Interviewer: What chemical problem does this site pose?

Designer: The target, a DUF3127 domain-containing protein from a candidate division TA06 bacterium, presents greasy, aromatic strand residues beside a helix bearing charged and polar groups. A minibinder has to cover the first while accommodating the second. Every structure and binding effect we discuss is computed, and none is measured.

Interviewer: The target sequence is: MPERKDPLRVDTVGVTIKIMTEPFVINTTRGYAPAVNVQVQDTGEERTMFIGAKSLADPLQHMVESNGGRFSGLKLSLKKQSDDRYAGYLVDEVKD

The 63-residue starting binder is: MKRIYLRVFKAKDMSIVLEIVNNKIKSYLTYINGKLISTVEGDGEPVSEEEIKNYEIIKEEED

Predicted complex (target, then binder):
Amino acid sequence: MPERKDPLRVDTVGVTIKIMTEPFVINTTRGYAPAVNVQVQDTGEERTMFIGAKSLADPLQHMVESNGGRFSGLKLSLKKQSDDRYAGYLVDEVKD
Amino acid sequence: MKRIYLRVFKAKDMSIVLEIVNNKIKSYLTYINGKLISTVEGDGEPVSEEEIKNYEIIKEEED
């Protein structure tokens, strides 16, 4: 059972994270939102990342398929395309 | 025992479904290309009838 963490904040500078869990949902004021818990690689801190945005969900599904069907263990470099609140993500998989 | 499978998220080829037992979340089910790829055990968070109305029931069972 994943523990809900503080929300991951992503801006145009970007962040590298490792996915720690398989998906669950959080009940928000706008309905159920899909999420995973992640570890921020440069600080070690755990956060909850919402994965419902199309610009994130679409590349994630491909990465999961290439990762034996698992979200856990995937490393991503994420950044916002702009500082607009609703800007899409730029998502790259980080290989070790 | 009443069991409802409620689709709460759908992207292109991925969906997330709640397995709801006795109005509480038993598990989160993730599907890619129609195949169940993960199951995460819930902690019994309640789901109201009003929340259920906002989503698609994909299967309903009574034990």

One candidate changes K to L at position 12 and D to S at position 43. These binder loop residues graze target D58 and rest on target M1, respectively. Is it worth synthesizing for tighter binding?

Designer: No, it is predicted to bind far worse, with no reliable placement on the target. Losing the lysine's charge near an aspartate may matter, but either substitution could be responsible.

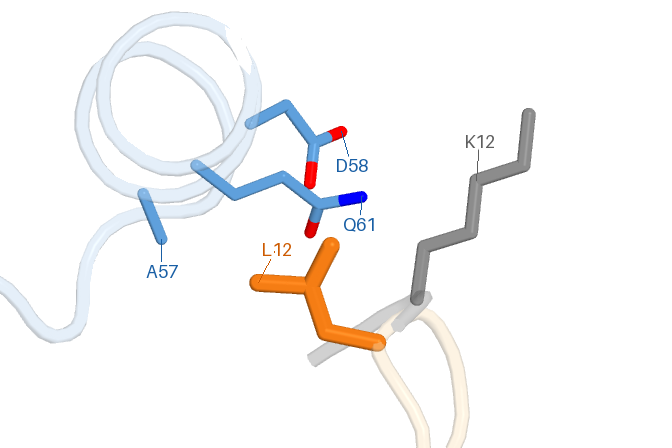
K to L at position 12, overlaid on the starting pose near target A57, D58 and Q61, with the old side chain gray, the new orange and target residues blue. Only one of the repeated predictions is pictured each time, with dashes for its possible hydrogen bonds; only those that persist from model to model count as bonds in the text.

Interviewer: Take V to I at position 8 and D to H at position 13. Binder V8 lies against target Y32, and binder D13 hydrogen-bonds to target Q61. Hypothetically, is binding better or worse?

Designer: Far worse, by prediction, and no convincing complex forms. Isoleucine may crowd the aromatic ring, or histidine may disturb the loop's hydrogen bonding.

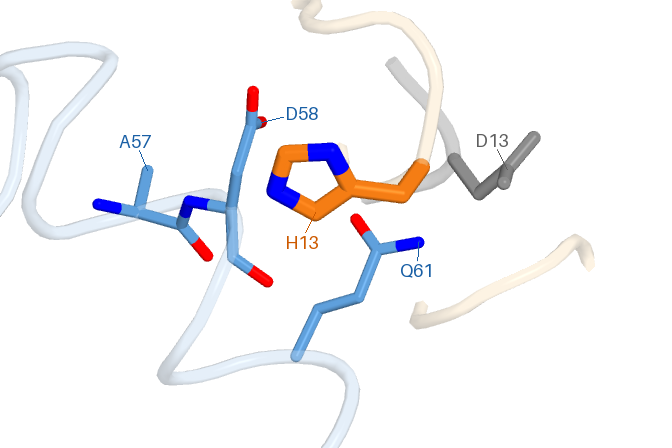
D to H at position 13, overlaid on the starting pose near target A57, D58 and Q61.

Interviewer: What about E to I at position 61 and E to N at position 62? Both sit in the binder's last strand, without steady target contact. A weaker or stronger partner?

Designer: Stronger, the prediction says, so this becomes the current lead. Neither new residue settles against the target, so contacts don't explain it. Shedding negative charge or favoring the strand might help.

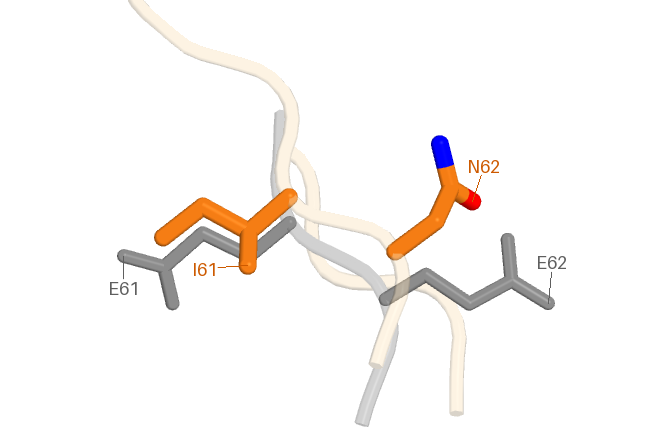
E to I at position 61 and E to N at position 62, with no target residue close enough to draw.

Interviewer: Estimate the effect of L to R at position 18 with Y to F at position 55. Binder L18 covers target V25 and Y32, while binder Y55 leans on Y32 and hydrogen-bonds to its backbone.

Designer: It is predicted to impair binding severely, and the binder's position becomes uncertain. Arginine brings charge to a greasy patch, and phenylalanine lacks the hydrogen-bonding hydroxyl. Either could be costly.

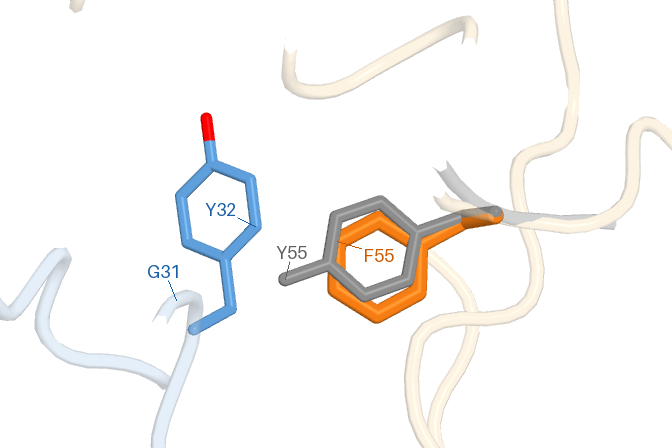
Y to F at position 55, overlaid on the lead's pose near target G31 and Y32.

Interviewer: Consider F to L at position 9 and I to D at position 16. Both binder strand residues touch target P34, and F9 also meets target G52. Upgrade or downgrade?

Designer: A large predicted downgrade, without a trustworthy pose. The proline probably wants nonpolar cover, which leucine reduces and aspartate replaces with charge.

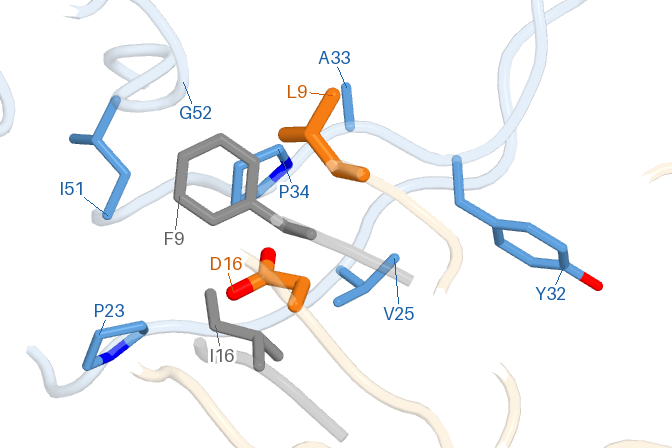
F to L at position 9 and I to D at position 16, near target P23, V25, Y32, P34 and G52.

Interviewer: Is L to V at position 18 with Y to E at position 55 worth making? The originals both touch target Y32, with L18 also on target V25.

Designer: No, much weaker binding is expected. Valine keeps V25 but falls short of Y32, while glutamate touches Y32 without the backbone hydrogen bond. Binder I16 also slips off target P34. I infer that the aromatic patch is poorly held.

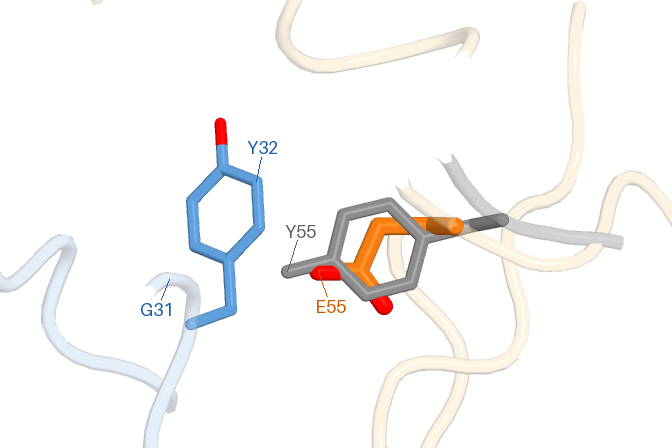
Y to E at position 55, near target G31 and Y32.

Interviewer: Suppose we change I to A at position 32 and V to I at position 40. Binder I32 lies along target helix residues Q61, V64 and E65, and binder V40 meets target P2 and E22. Better or worse?

Designer: Much worse, as modelled. Isoleucine retains valine's partners, but alanine loses steady contact with the helix. That lost reach is the likelier cause, though it isn't isolated.

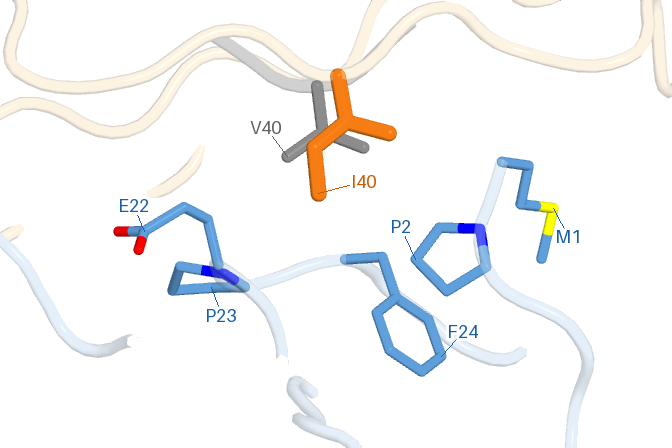
V to I at position 40, near target M1, P2 and E22.

Interviewer: Now A to L at position 11 and T to S at position 30. Binder A11 brushes target A57 and D58, and binder T30 touches target P23 and F71. Weaker or stronger?

Designer: Far weaker, it appears from the prediction. Leucine reaches target K54 and A57, and binder K12 gains a salt bridge to D58. But serine loses F71, and binder D13 loses a hydrogen bond to target Q61. Perhaps leucine's bulk displaces the loop, or threonine's methyl is missed.

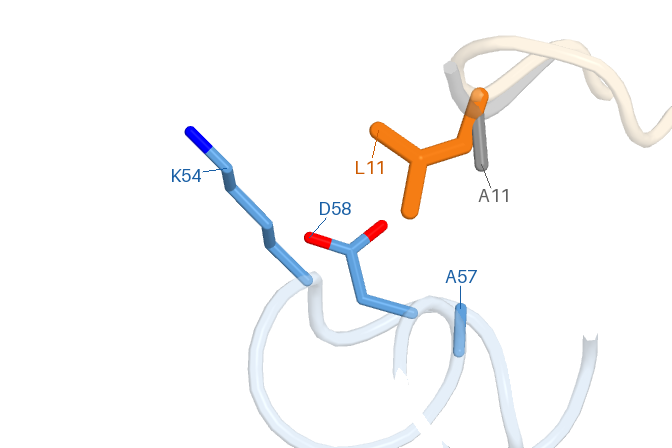
A to L at position 11, near target K54, A57 and D58.

Interviewer: How would you rate A to S at position 11 with E to Q at position 51? The alanine skims target A57 and D58, and the glutamate, on the binder's helix, hydrogen-bonds to target N27.

Designer: The candidate is predicted to improve binding and becomes the current lead. Serine hydrogen-bonds to D58. Glutamine bonds to both N27 and target Y32, and binder E45 picks up N27, although binder D13 gives up a bond to target Q61. The added polar pairings plausibly help, but the substitutions share the credit.

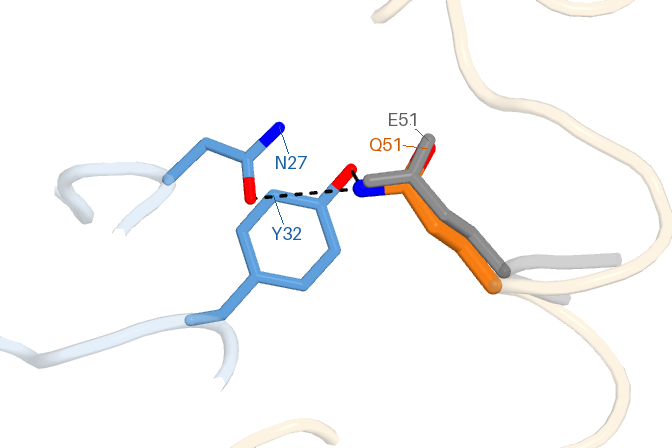
E to Q at position 51, near target N27 and Y32.

Interviewer: Is V to A at position 40 with Y to H at position 55 an upgrade or a downgrade? The valine contacts target P2 and E22, and the tyrosine bonds to target Y32's backbone.

Designer: A steep downgrade in predicted binding. Alanine loses P2, and histidine touches Y32 without that bond. Binder S11 and K12 also release target D58, suggesting that the shorter side chains let the binder shift.

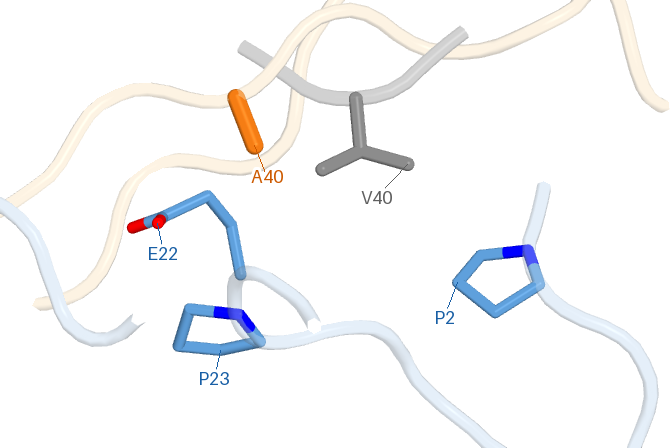
V to A at position 40, near target P2, E22 and P23.

Interviewer: Would you synthesize Q to E at position 51 with Y to H at position 55? The glutamine bonds to target N27 and Y32, and the tyrosine to Y32's backbone.

Designer: No, it is expected to bind far worse. Glutamate keeps Y32 but loses N27, as does binder E45, and histidine again misses the backbone. This undoes a substitution from an earlier gain, so histidine may not be solely responsible.

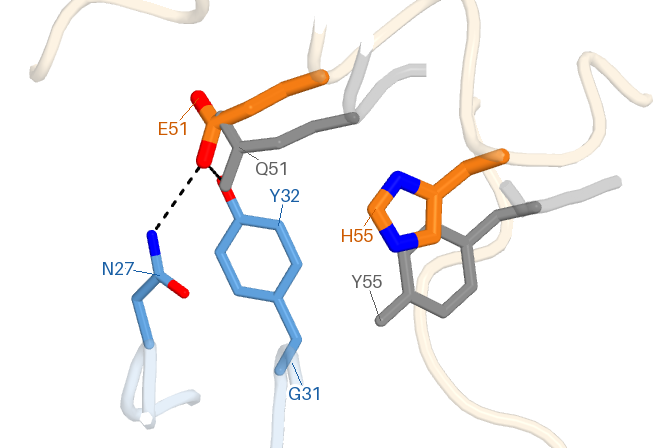
Q to E at position 51 and Y to H at position 55, near target N27, G31 and Y32.

Interviewer: Imagine N to K at position 33 and Q to W at position 51. Binder N33, in a loop, hydrogen-bonds to target E65, and binder Q51 to target N27 and Y32. Better or worse?

Designer: Neither, by prediction, so the current lead stays. Lysine forms a salt bridge with E65, while tryptophan trades glutamine's bonds for packing against target T29, R30 and G31. Gains and losses may cancel.

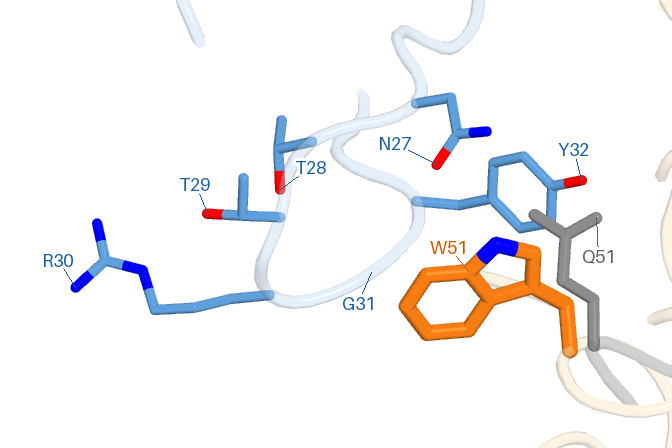
Q to W at position 51, near target N27, T29, R30, G31 and Y32.

Interviewer: Does V to T at position 40 with Q to D at position 51 make a weaker or stronger partner? The valine touches target P2 and E22, and the glutamine bonds to target N27 and Y32.

Designer: A much weaker one, computationally. Threonine gives up E22 and bonds to target P23's backbone. Aspartate touches Y32 but loses glutamine's hydrogen bonds, perhaps because it is too short.

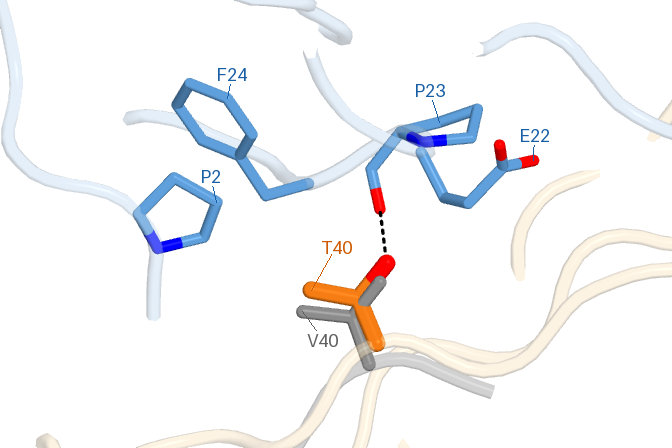
V to T at position 40, near target P2, E22 and P23.

Interviewer: Give me an estimate for Y to H at position 28 with N to K at position 33. Binder Y28, on a strand, sits against target M1, F24 and V25, and binder N33 bonds to target E65.

Designer: Predicted binding improves, and we carry both substitutions forward in the current lead. Histidine keeps tyrosine's partners and adds a hydrogen bond to V25's backbone, while lysine pairs with E65's charge. Both plausibly contribute, but neither appears alone.

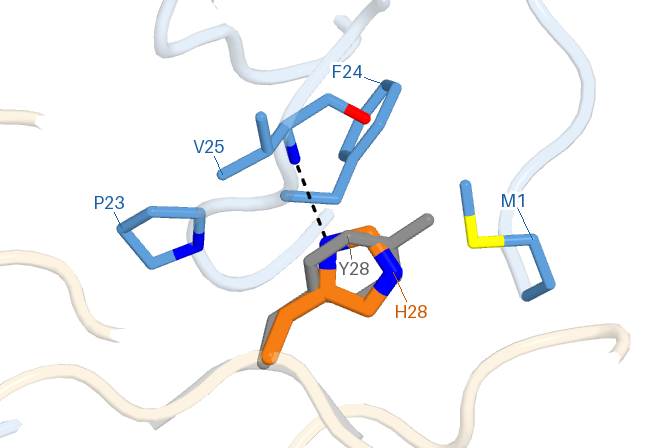
Y to H at position 28, near target M1, F24 and V25.

Interviewer: Take K to Q at position 12 and I to R at position 16. The lysine rests against target D58, the isoleucine against target P34. Upgrade or downgrade?

Designer: A major predicted downgrade, with no dependable binding arrangement. As with aspartate earlier, charge at position 16 may suit the proline poorly, and glutamine also removes a positive charge beside D58.

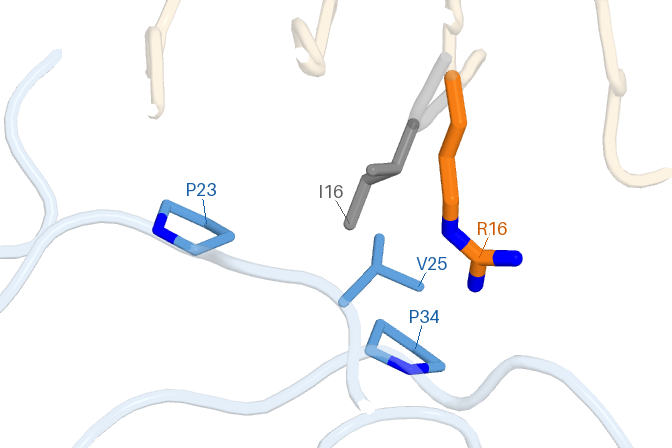
I to R at position 16, overlaid on the lead's pose near target P23, V25 and P34.

Interviewer: Is K to M at position 12 with E to P at position 41 worth making? Binder K12 touches target D58, and binder E41 hydrogen-bonds to target M1, backbone to backbone.

Designer: No, predicted binding is far poorer and the pose is unresolved. Proline has no amide hydrogen and can disrupt a strand, so it may break that pairing. Methionine also lacks lysine's charge.

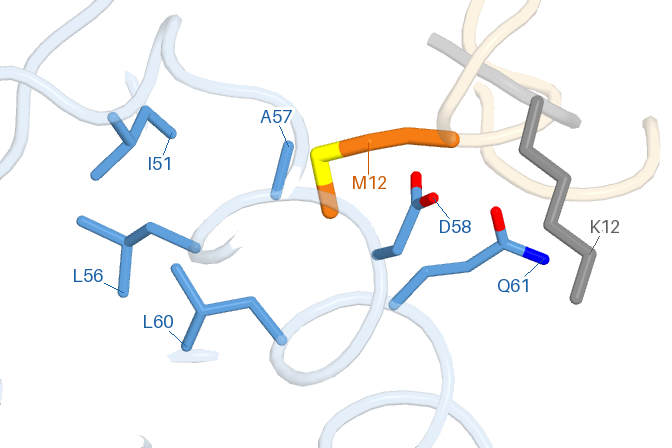
K to M at position 12, overlaid on the lead's pose near target A57, D58 and Q61.

Interviewer: Would I to R at position 32 with V to T at position 47 be better or worse? The isoleucine spans target Q61, V64 and E65, and the valine, in a loop, only brushes target Y32.

Designer: About the same in the model, so neither is kept. Arginine preserves the packing, hydrogen-bonds to Q61 and forms a salt bridge with E65, while threonine stays peripheral. Binder D13 loses its backbone bond to Q61, which may offset those gains.

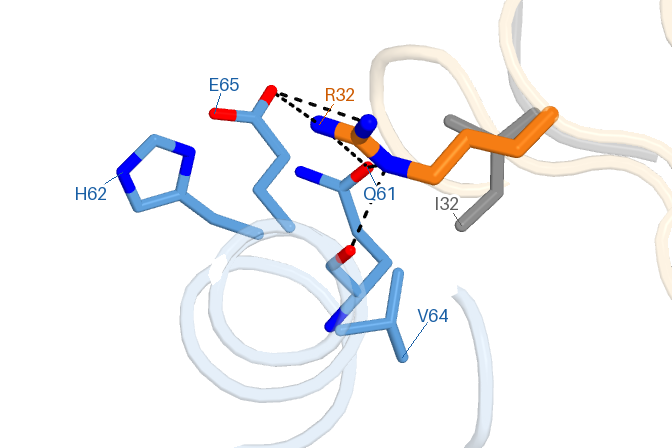
I to R at position 32, near target Q61, V64 and E65.

Interviewer: Consider D to E at position 13 and G to H at position 42. Binder D13 makes a backbone hydrogen bond with target Q61, and binder G42 grazes target M1. Weaker or stronger?

Designer: Far weaker, the prediction suggests. Glutamate keeps the bond and histidine contacts M1, but binder D43 leaves M1, and binder S11 and K12 leave target D58. Larger residues may distort these loops.

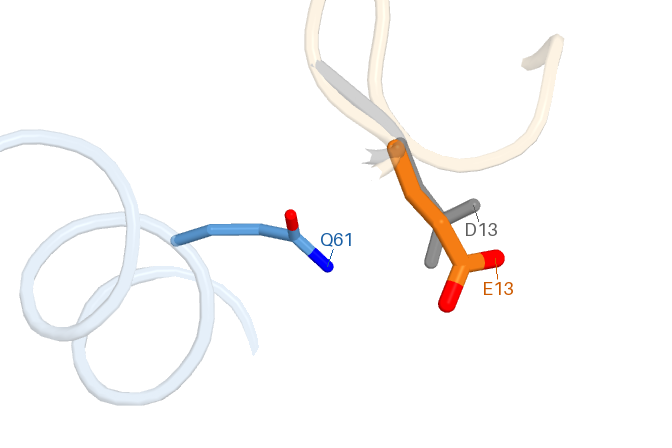
D to E at position 13, near target Q61.

Interviewer: Which design is best overall?

Designer: The current lead, predicted to bind far better than the start, with a confidently modelled interface. It carries A to S at position 11, Y to H at 28, N to K at 33, E to Q at 51, E to I at 61 and E to N at 62.

Its sequence is: MKRIYLRVFKSKDMSIVLEIVNNKIKSHLTYIKGKLISTVEGDGEPVSEEQIKNYEIIKEIND

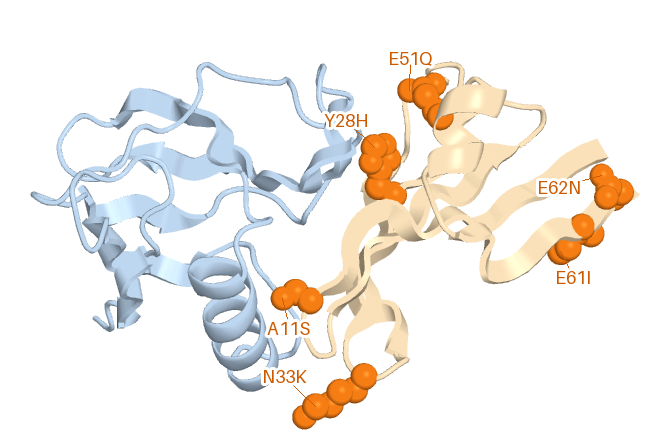
The final complex, with the target pale blue, the binder pale orange and side chains that differ from the start as orange spheres.

Interviewer: So what does this target want from a binder?

Designer: The predictions favor nonpolar cover from binder V8, F9, I16 and L18 over target V25, Y32 and P34, with binder M14 on target A57 and F71. Along the target helix, they favor small, polar S11 and positive K12 by D58, a long side chain at binder position 32, and positive K33 facing E65.

They also favor hydrogen bonds to the target backbone from binder H28, E41 and Y55, and Q51 bonding to target N27 and Y32, though tryptophan there seems tolerable.

Because substitutions come in pairs, individual blame is tentative. Still, the predictions argue against charge at binder positions 16 and 18, proline at 41, bulk at 11, 13 and 42, alanine at 32, and replacing K12, V40 or Y55.